# Tuning a helical minibinder against FliL

The surface of the flagellar protein FliL covered by this 84-residue minibinder had three parts: a greasy helix near the N-terminus, a stretch of strands mixing polar and aromatic side chains, and a helical patch presenting tryptophan, proline and histidine. The binder laid two helices across them.

The target, FliL from Pseudomonadota: MRNFWTIFTVALLIFSASAQANESKEGGSSPYAKLEVFTVNLQGLTHYLQVGIALKVSKSEVGEEVKVWNPVIRHELILLLSSQNSEELATTEGKKKVMAAIKTVINKILKLDDKEGVTDVLFESFVIQ

The starting binder: SASDMVRDAIERHQRVARANLEHMRAVSDEYDRVAANPGGENAPEKLAELERQAELLGQMAVANSRLDIALKELLEKVEAAEAQ

Predicted starting complex, target first:
């Protein structure tokens, strides 16, 4: 009981102090926009996904739009990822489908087509628990 | 409009954040139930799993709070731009 309650209390205290402005600004001309790691429950709430996503962009201006719209992008990807079935997502085909869906969702937010916006999606890390 | 899209995202996100908090409460309640019967079947394994779930839900709660702030800051910027 003590360890569980202590962990729970610490999490709530961290929640209270959440005003950290962590902008991972990748200065320069990187062809990739990296997103902060996602932690989501998968469908059914029995499994968790932790995933790091990198976006290949057609040009640096798209990378800036990703930064501007990051909060909406993160929200939509949380919804997309949390709707996934863990067994399907563990397969190569499931991962390919999700990567294609991520690209489509982001380009819709940016109002760009797949050749002018995000051109590819990469998983830098991918753990289902 | 851009501001309508952001407002919609805020509202949907608040539902996600509330569901996360409800899940944390359920995990806490189940932990207490199992801990009150330590001789029960698989009690140590069940407690360990519930602790792992609580840790991940806590990380999600922190991320949800940060995202709520970021969405509201974006809404302010978008509304200011639309008022120009």
């Amino acid at each position: 009981m003590r360890n569980f309650w202590t962990i729970f209390t610490v999490a709530l205290l961290i929640f209270s102090a959440s005003a950290q402005a962590n902008e991972s600004k990748e200065g320069g001309s990187s062809p990739y926009a990296k997103l902060e790691v996602f932690t989501v429950n998968l469908q059914g709430l029995t499994h968790y996904l932790q995933v790091g996503i990198a976006l290949k962009v057609s040009k640096s201006e798209v990378g800036e739009e990703v930064k501007v719209w990051n909060p909406v992008i993160r929200h939509e990807l949380i919804l997309l990822l949390s709707s996934q079935n863990s067994e399907e997502l563990a397969t190569t085909e499931g991962k390919k489908k999700v990567m294609a869906a991520i690209k489509t969702v982001i380009n819709k937010i940016l109002k760009l087509d797949d050749k002018e916006g995000v051109t590819d999606v990469l998983f830098e890390s991918f753990v289902i628990q | 409009s851009a501001s309508d899209m952001v407002r919609d995202a805020i509202e949907r996100h608040q539902r996600v954040a509330r569901a996360n908090l409800e899940h944390m409460r359920a995990v806490s309640d189940e932990y207490d139930r199992v801990a009150a019967n330590p001789g029960g079947e698989n009690a140590p394994e069940k407690l360990a799993e519930l602790e792992r779930q609580a840790e991940l839900l806590g990380q999600m709660a922190v991320a949800n709070s940060r995202l709520d702030i970021a969405l509201k800051e974006l809404l302010e910027k978008v509304e200011a731009a639309e008022a120009q």

All structures and binding outcomes described here were computed predictions, and none was measured. Each mutant was made from the best design so far, called the parent, and compared with it.

## 1. Met60Val

Predicted binding was much weaker with Met60Val. In the parent, this methionine reached from the binder's second helix to Thr39, Val40 and Tyr48 on the target's strands. The mutant could not be placed reliably on FliL. Valine is shorter, branched near the backbone and less comfortable in a helix, so it probably could not fill the same space.

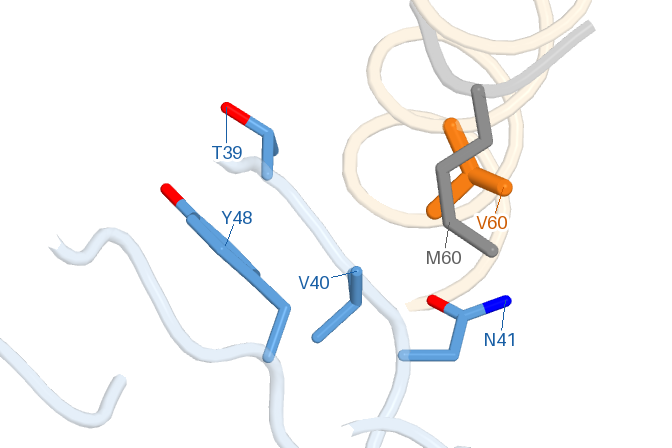
Met60Val, with the old side chain in gray, the new one in orange, and target residues Thr39, Val40, Asn41 and Tyr48 in blue. Here and below, any dashes link polar atoms that lie close in one sampled model; a bond that most other predictions lack is treated as absent in the text.

## 2. Ala70Phe

Ala70Phe came out far behind in the prediction. The alanine, also on the second helix, had rested against target Pro71, and phenylalanine left the arrangement of the complex uncertain. A gap suited to a methyl group may have had no room for a ring.

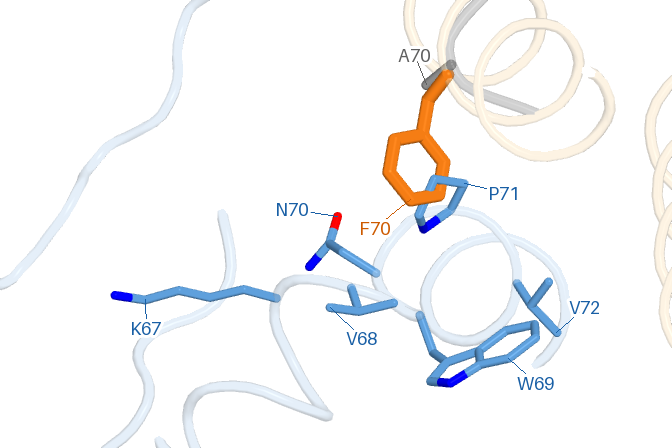
Ala70Phe beside target Trp69, Asn70, Pro71 and Val72.

## 3. Leu67Gln

The predicted effect of Leu67Gln was strongly negative. From the second helix, leucine had nestled among target Pro71, Arg74 and His75, whereas the mutant had no dependable binding mode. Burying a polar amide is costly without hydrogen-bond partners, which may explain the loss.

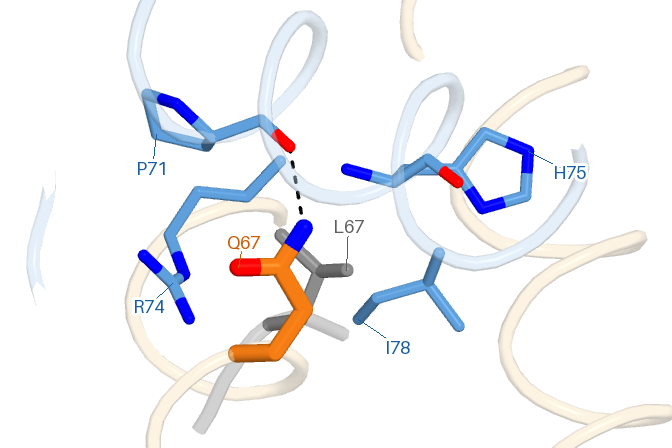
Leu67Gln with target Pro71, Arg74, His75 and Ile78.

## 4. Met60Gln

Met60Gln badly underperformed in silico. Methionine's fit against target Thr39, Val40 and Tyr48 again gave way to an uncertain complex. Glutamine has nearly the same reach, so the site appeared to need hydrophobic character as well as length.

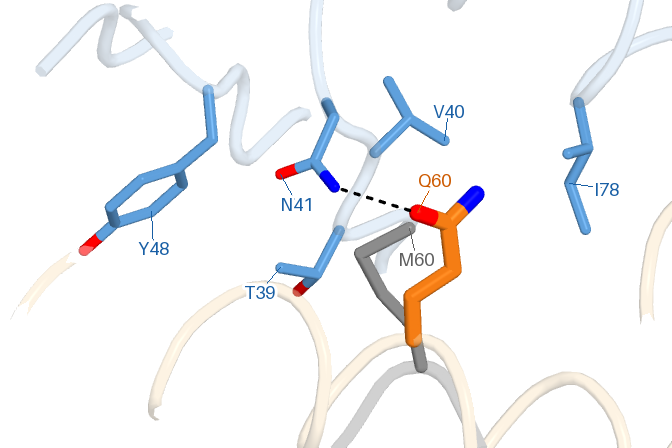
Met60Gln among target Thr39, Val40, Asn41, Tyr48 and Ile78.

## 5. Leu67Phe

Leu67Phe was expected to hurt binding severely. No trustworthy placement emerged to show how the ring would meet leucine's partners, target Pro71, Arg74 and His75. Together with the glutamine mutant, this suggested that both leucine's shape and its greasiness mattered.

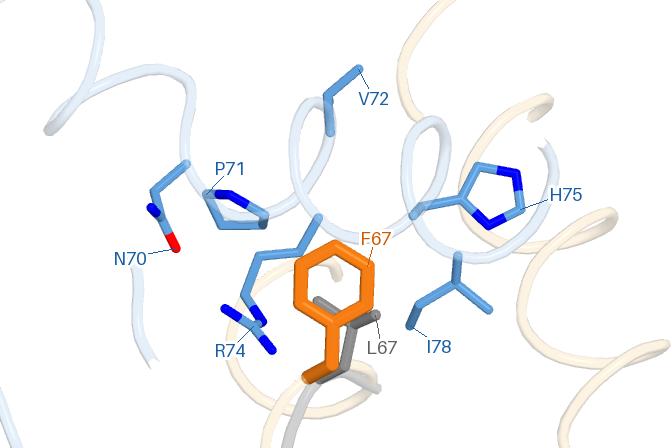
Leu67Phe near target Pro71, Arg74, His75 and Ile78.

## 6. Met24Leu

With Met24Leu, predicted binding was weaker. Methionine on the first helix had touched Phe8 in the target's N-terminal helix, but leucine, perhaps for lack of reach, found no lasting partner. New contacts elsewhere, from binder Ala2 and Val6 to target Trp69 and from binder His13 to target His75, did not compensate.

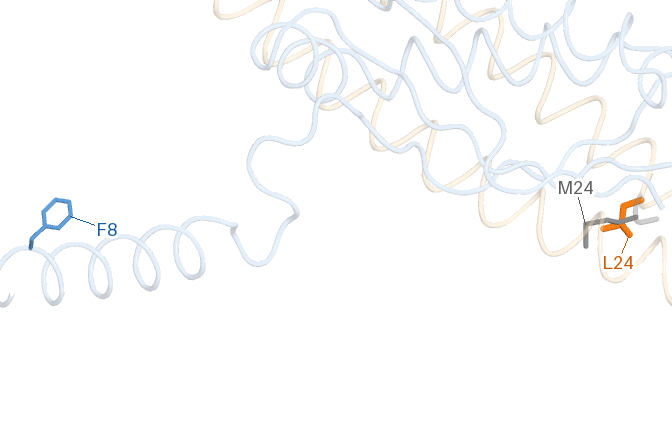
Met24Leu next to target Phe8.

## 7. Glu49Arg

Glu49Arg fell far behind the parent in the prediction. This second-helix glutamate had no consistent contact with FliL, yet reversing its charge left the binder without a reliable placement. The contacts did not explain the result.

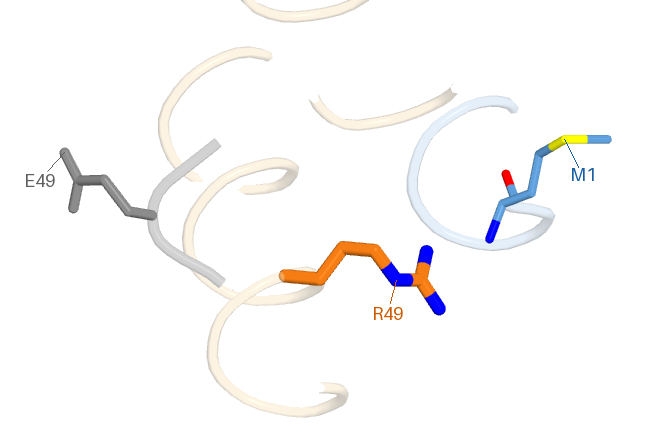
Glu49Arg with target Met1.

## 8. Ala9Leu

Ala9Leu had a large negative predicted effect. Alanine on the first helix had sat against target His75, and the mutant complex was too uncertain to interpret. The larger side chain plausibly crowded a place where the two proteins approached closely.

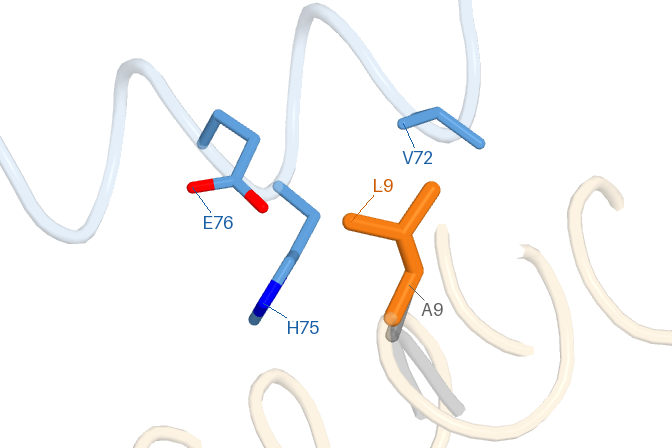
Ala9Leu beside target Val72, His75 and Glu76.

## 9. Leu74Met

In silico, Leu74Met underperformed by a wide margin. Leucine on the second helix had leaned on target Trp69 and Pro71, and methionine kept both while adding Val72. The contacts alone therefore offered no explanation, though a more flexible side chain may cost more to hold in place.

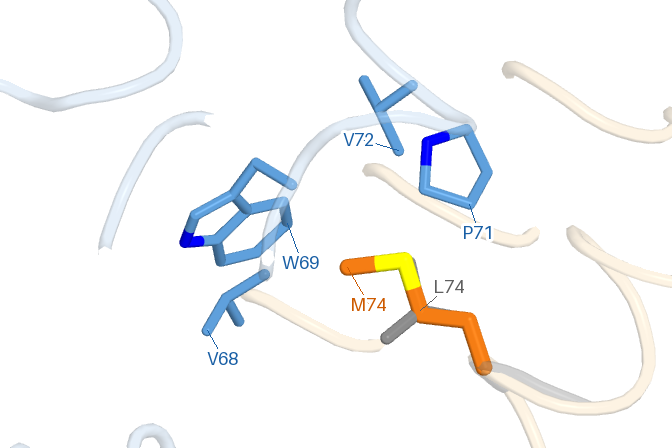
Leu74Met with target Val68, Trp69, Pro71 and Val72.

## 10. Arg12Gln

Predicted binding became far weaker with Arg12Gln. The first-helix arginine had formed a salt bridge with target Glu76, which neutral glutamine cannot do. Because the mutant had no convincing placement, it was unclear whether the lost charge or something about glutamine itself was responsible. The starting design remained the parent.

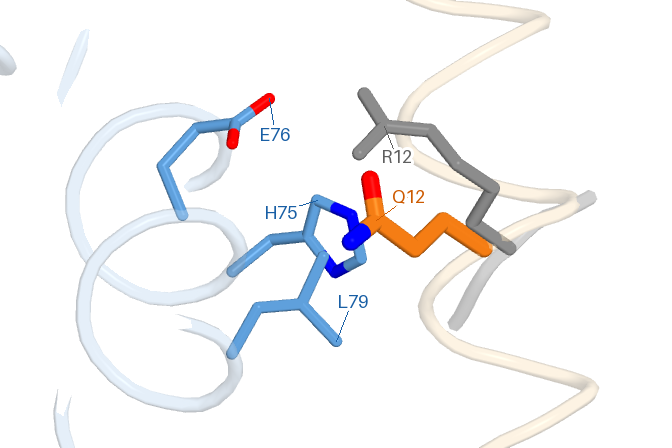
Arg12Gln near target His75, Glu76 and Leu79.

## 11. Ala63Gln

Ala63Gln came out ahead in the prediction and was carried forward. Alanine on the second helix had made no persistent contact, but glutamine hydrogen-bonded to the backbone of target Thr39 and lay against target Ile78. Binder Val62 also gained contact with target Ala11. The longer side chain seemed to bridge an empty space and find a partner for its amide.

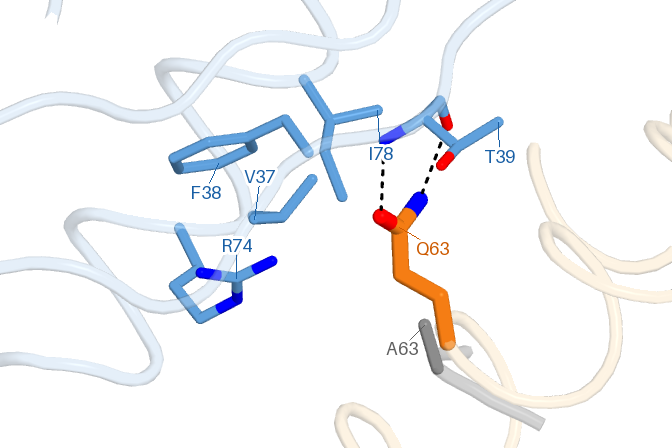
Ala63Gln among target Val37, Phe38, Thr39, Arg74 and Ile78.

## 12. Ala2Asp

Ala2Asp was expected to help, and it joined Ala63Gln in the parent. At the start of the first helix, alanine had only grazed target Trp69. Aspartate settled against that ring and formed a salt bridge with target Lys111. These gains apparently outweighed a lost contact between binder His23 and target Leu45.

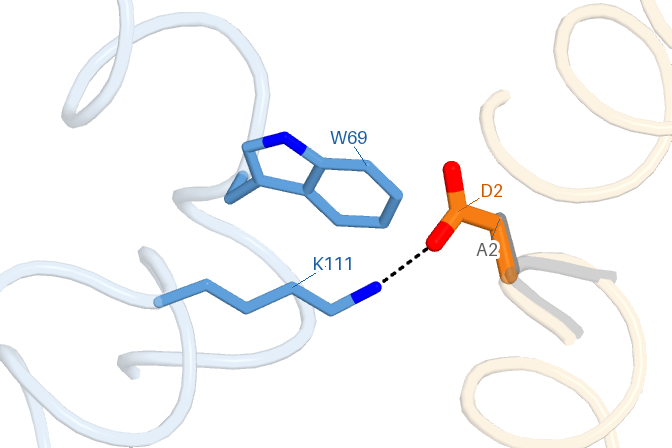
Ala2Asp with target Trp69 and Lys111.

## 13. Leu56Phe

Leu56Phe left predicted binding essentially unchanged and was not kept. Leucine on the second helix had touched target Tyr48, and phenylalanine also reached Gln50 and Gln129. Binder His23 regained target Leu45, while binder Leu57 lost target Tyr48, so gains and losses may have cancelled.

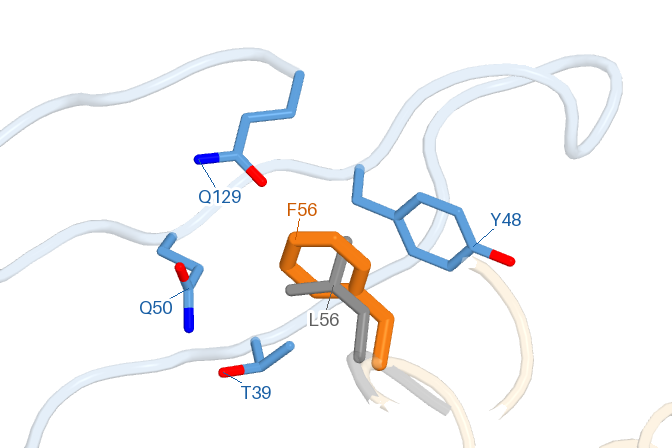
Leu56Phe beside target Thr39, Tyr48, Gln50 and Gln129.

## 14. Gln53Trp

For Gln53Trp, the predicted effect was sharply negative. Glutamine on the second helix had rested on target Tyr48, and tryptophan spread over Leu45, Thr46 and His47 as well. However, binder Leu57 and Met60 both lost contact with target Tyr48. The bulky ring probably made its own contacts at the expense of more useful packing by its neighbors.

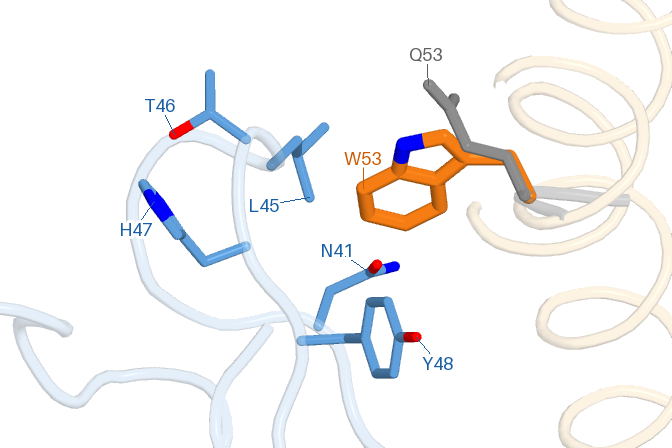
Gln53Trp with target Asn41, Leu45, Thr46, His47 and Tyr48.

## 15. Arg12Ser/Glu55Ile

The double mutant Arg12Ser/Glu55Ile outperformed the parent in silico, and both substitutions were kept. Serine gave up arginine's salt bridge with target Glu76 but stayed against target His75 and hydrogen-bonded to it. On the second helix, Glu55 had lacked a regular partner, whereas isoleucine met target Ala11, a reasonable match for that greasy helix.

Elsewhere, binder His13 gained contact with target His75, and binder Gln53 formed a hydrogen bond to target Tyr48. Neither substitution was tested alone, so the credit could not be divided, but the salt bridge was evidently dispensable in this setting.

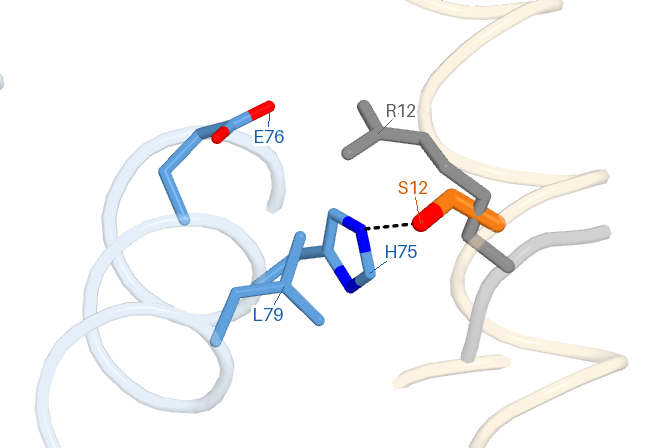
Arg12Ser near target His75, Glu76 and Leu79.

## 16. Asp2Val/Leu56Phe

Asp2Val/Leu56Phe came out about level in the prediction, so the parent stayed. Valine still touched target Trp69 but could not form the salt bridge to Lys111. Phenylalanine added target Gln129 to leucine's partners, by then Tyr48 and Gln50. Binder Met5 and Ala9 lost touch with target Ile109 and His75, respectively, and binder Gln53 lost its hydrogen bond to target Tyr48. The substitutions may have offset each other, or each may have mattered little.

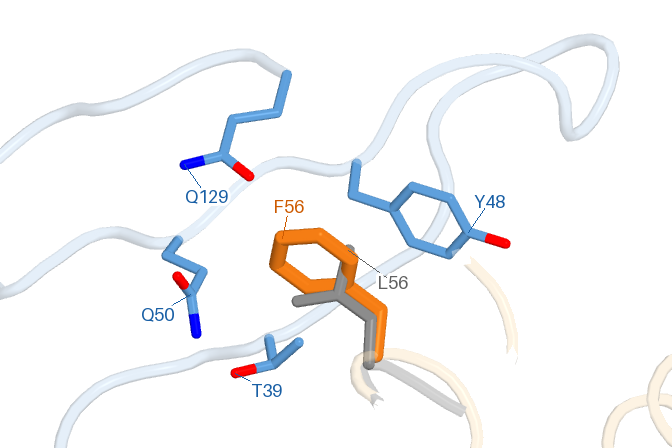
Leu56Phe, from the double mutant, with target Thr39, Tyr48, Gln50 and Gln129.

## 17. Arg66Glu

The predicted effect of Arg66Glu was negligible, and it was not retained. In the parent, this second-helix arginine only brushed target Ser16, Ala19 and Gln20, and glutamate made no sustained contact. So loosely engaged a position seemed indifferent to charge.

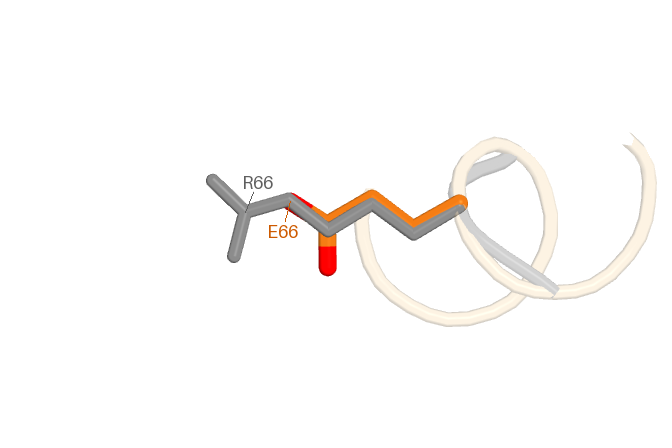
Arg66Glu on the binder, with no target residue close enough to draw.

## 18. Ser12Ile

Ser12Ile roughly matched the parent in silico and was set aside. Isoleucine lost serine's hydrogen bond to target His75 but still touched that ring and reached target Leu79. Binder Met5 lost target Ile109, and binder His13 lost target His75. Added hydrophobic packing may have balanced those losses.

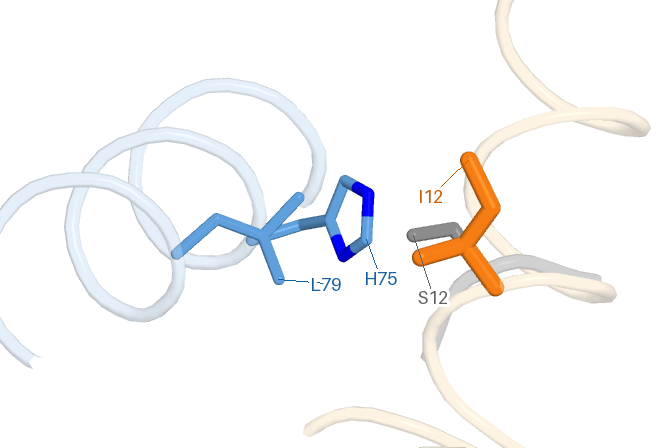
Ser12Ile beside target His75 and Leu79.

## 19. Gln59Lys

Gln59Lys was expected neither to help nor to hurt appreciably, and the parent stood. Glutamine on the second helix had touched target Phe15 and hydrogen-bonded to target Gln50. Lysine kept only the hydrogen bond, suggesting that either long polar side chain could serve.

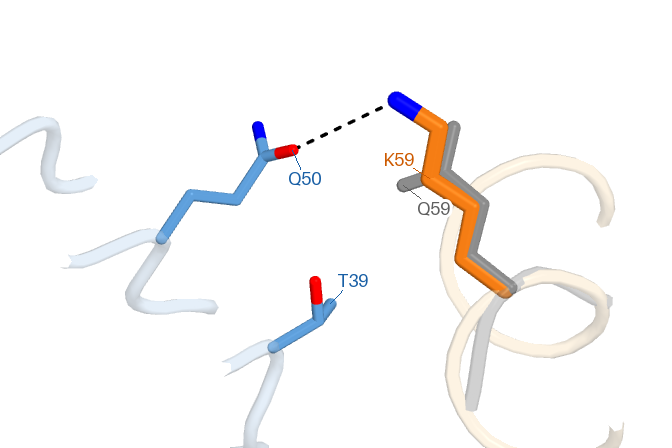
Gln59Lys with target Thr39 and Gln50.

## What FliL wants from a binder

The best design was mutant 15, carrying Ala2Asp/Arg12Ser/Glu55Ile/Ala63Gln. Its predicted binding was far stronger than that of the starting design, and its interface was modelled with confidence.

Its sequence: SDSDMVRDAIESHQRVARANLEHMRAVSDEYDRVAANPGGENAPEKLAELERQAILLGQMAVQNSRLDIALKELLEKVEAAEAQ

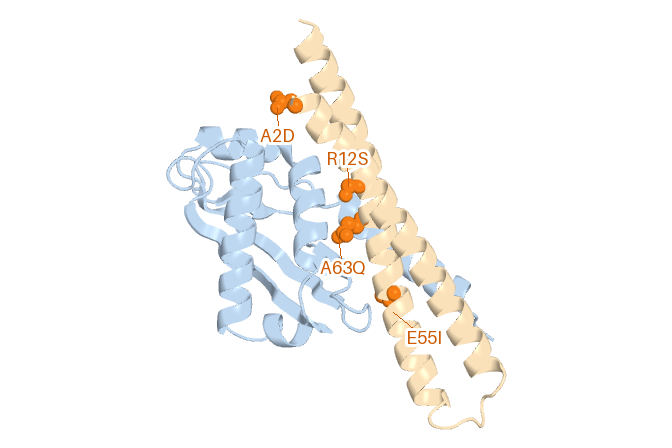
The whole final complex, with the target in pale blue, the binder in pale orange and the side chains that differ from the start as orange spheres.

The predictions favored a closely fitted hydrophobic core on the binder's second helix: a long, nonpolar Met60 against the target's strands, and leucines at 67 and 74 around target Pro71. Alanine was preferred to the bulkier residues tried at binder positions 9 and 70, facing target His75 and Pro71. Methionine did better than leucine at position 24, opposite target Phe8.

Around that core, they favored side chains matched to nearby partners: binder Gln63 for the backbone of target Thr39, binder Asp2 for target Trp69 and Lys111, and binder Ser12 and Ile55, as a pair, for target His75 and Ala11. There was some latitude, since the binder tolerated Ile12, Phe56, Lys59 and Glu66, as well as Val2 alongside Phe56.

The computed results argued against reshaping the core or making it polar, and against tryptophan at binder position 53, glutamine at 12 and, for reasons unexplained, arginine at 49. Touching more of FliL was not enough for stronger predicted binding, particularly when a larger side chain cost its neighbors their contacts.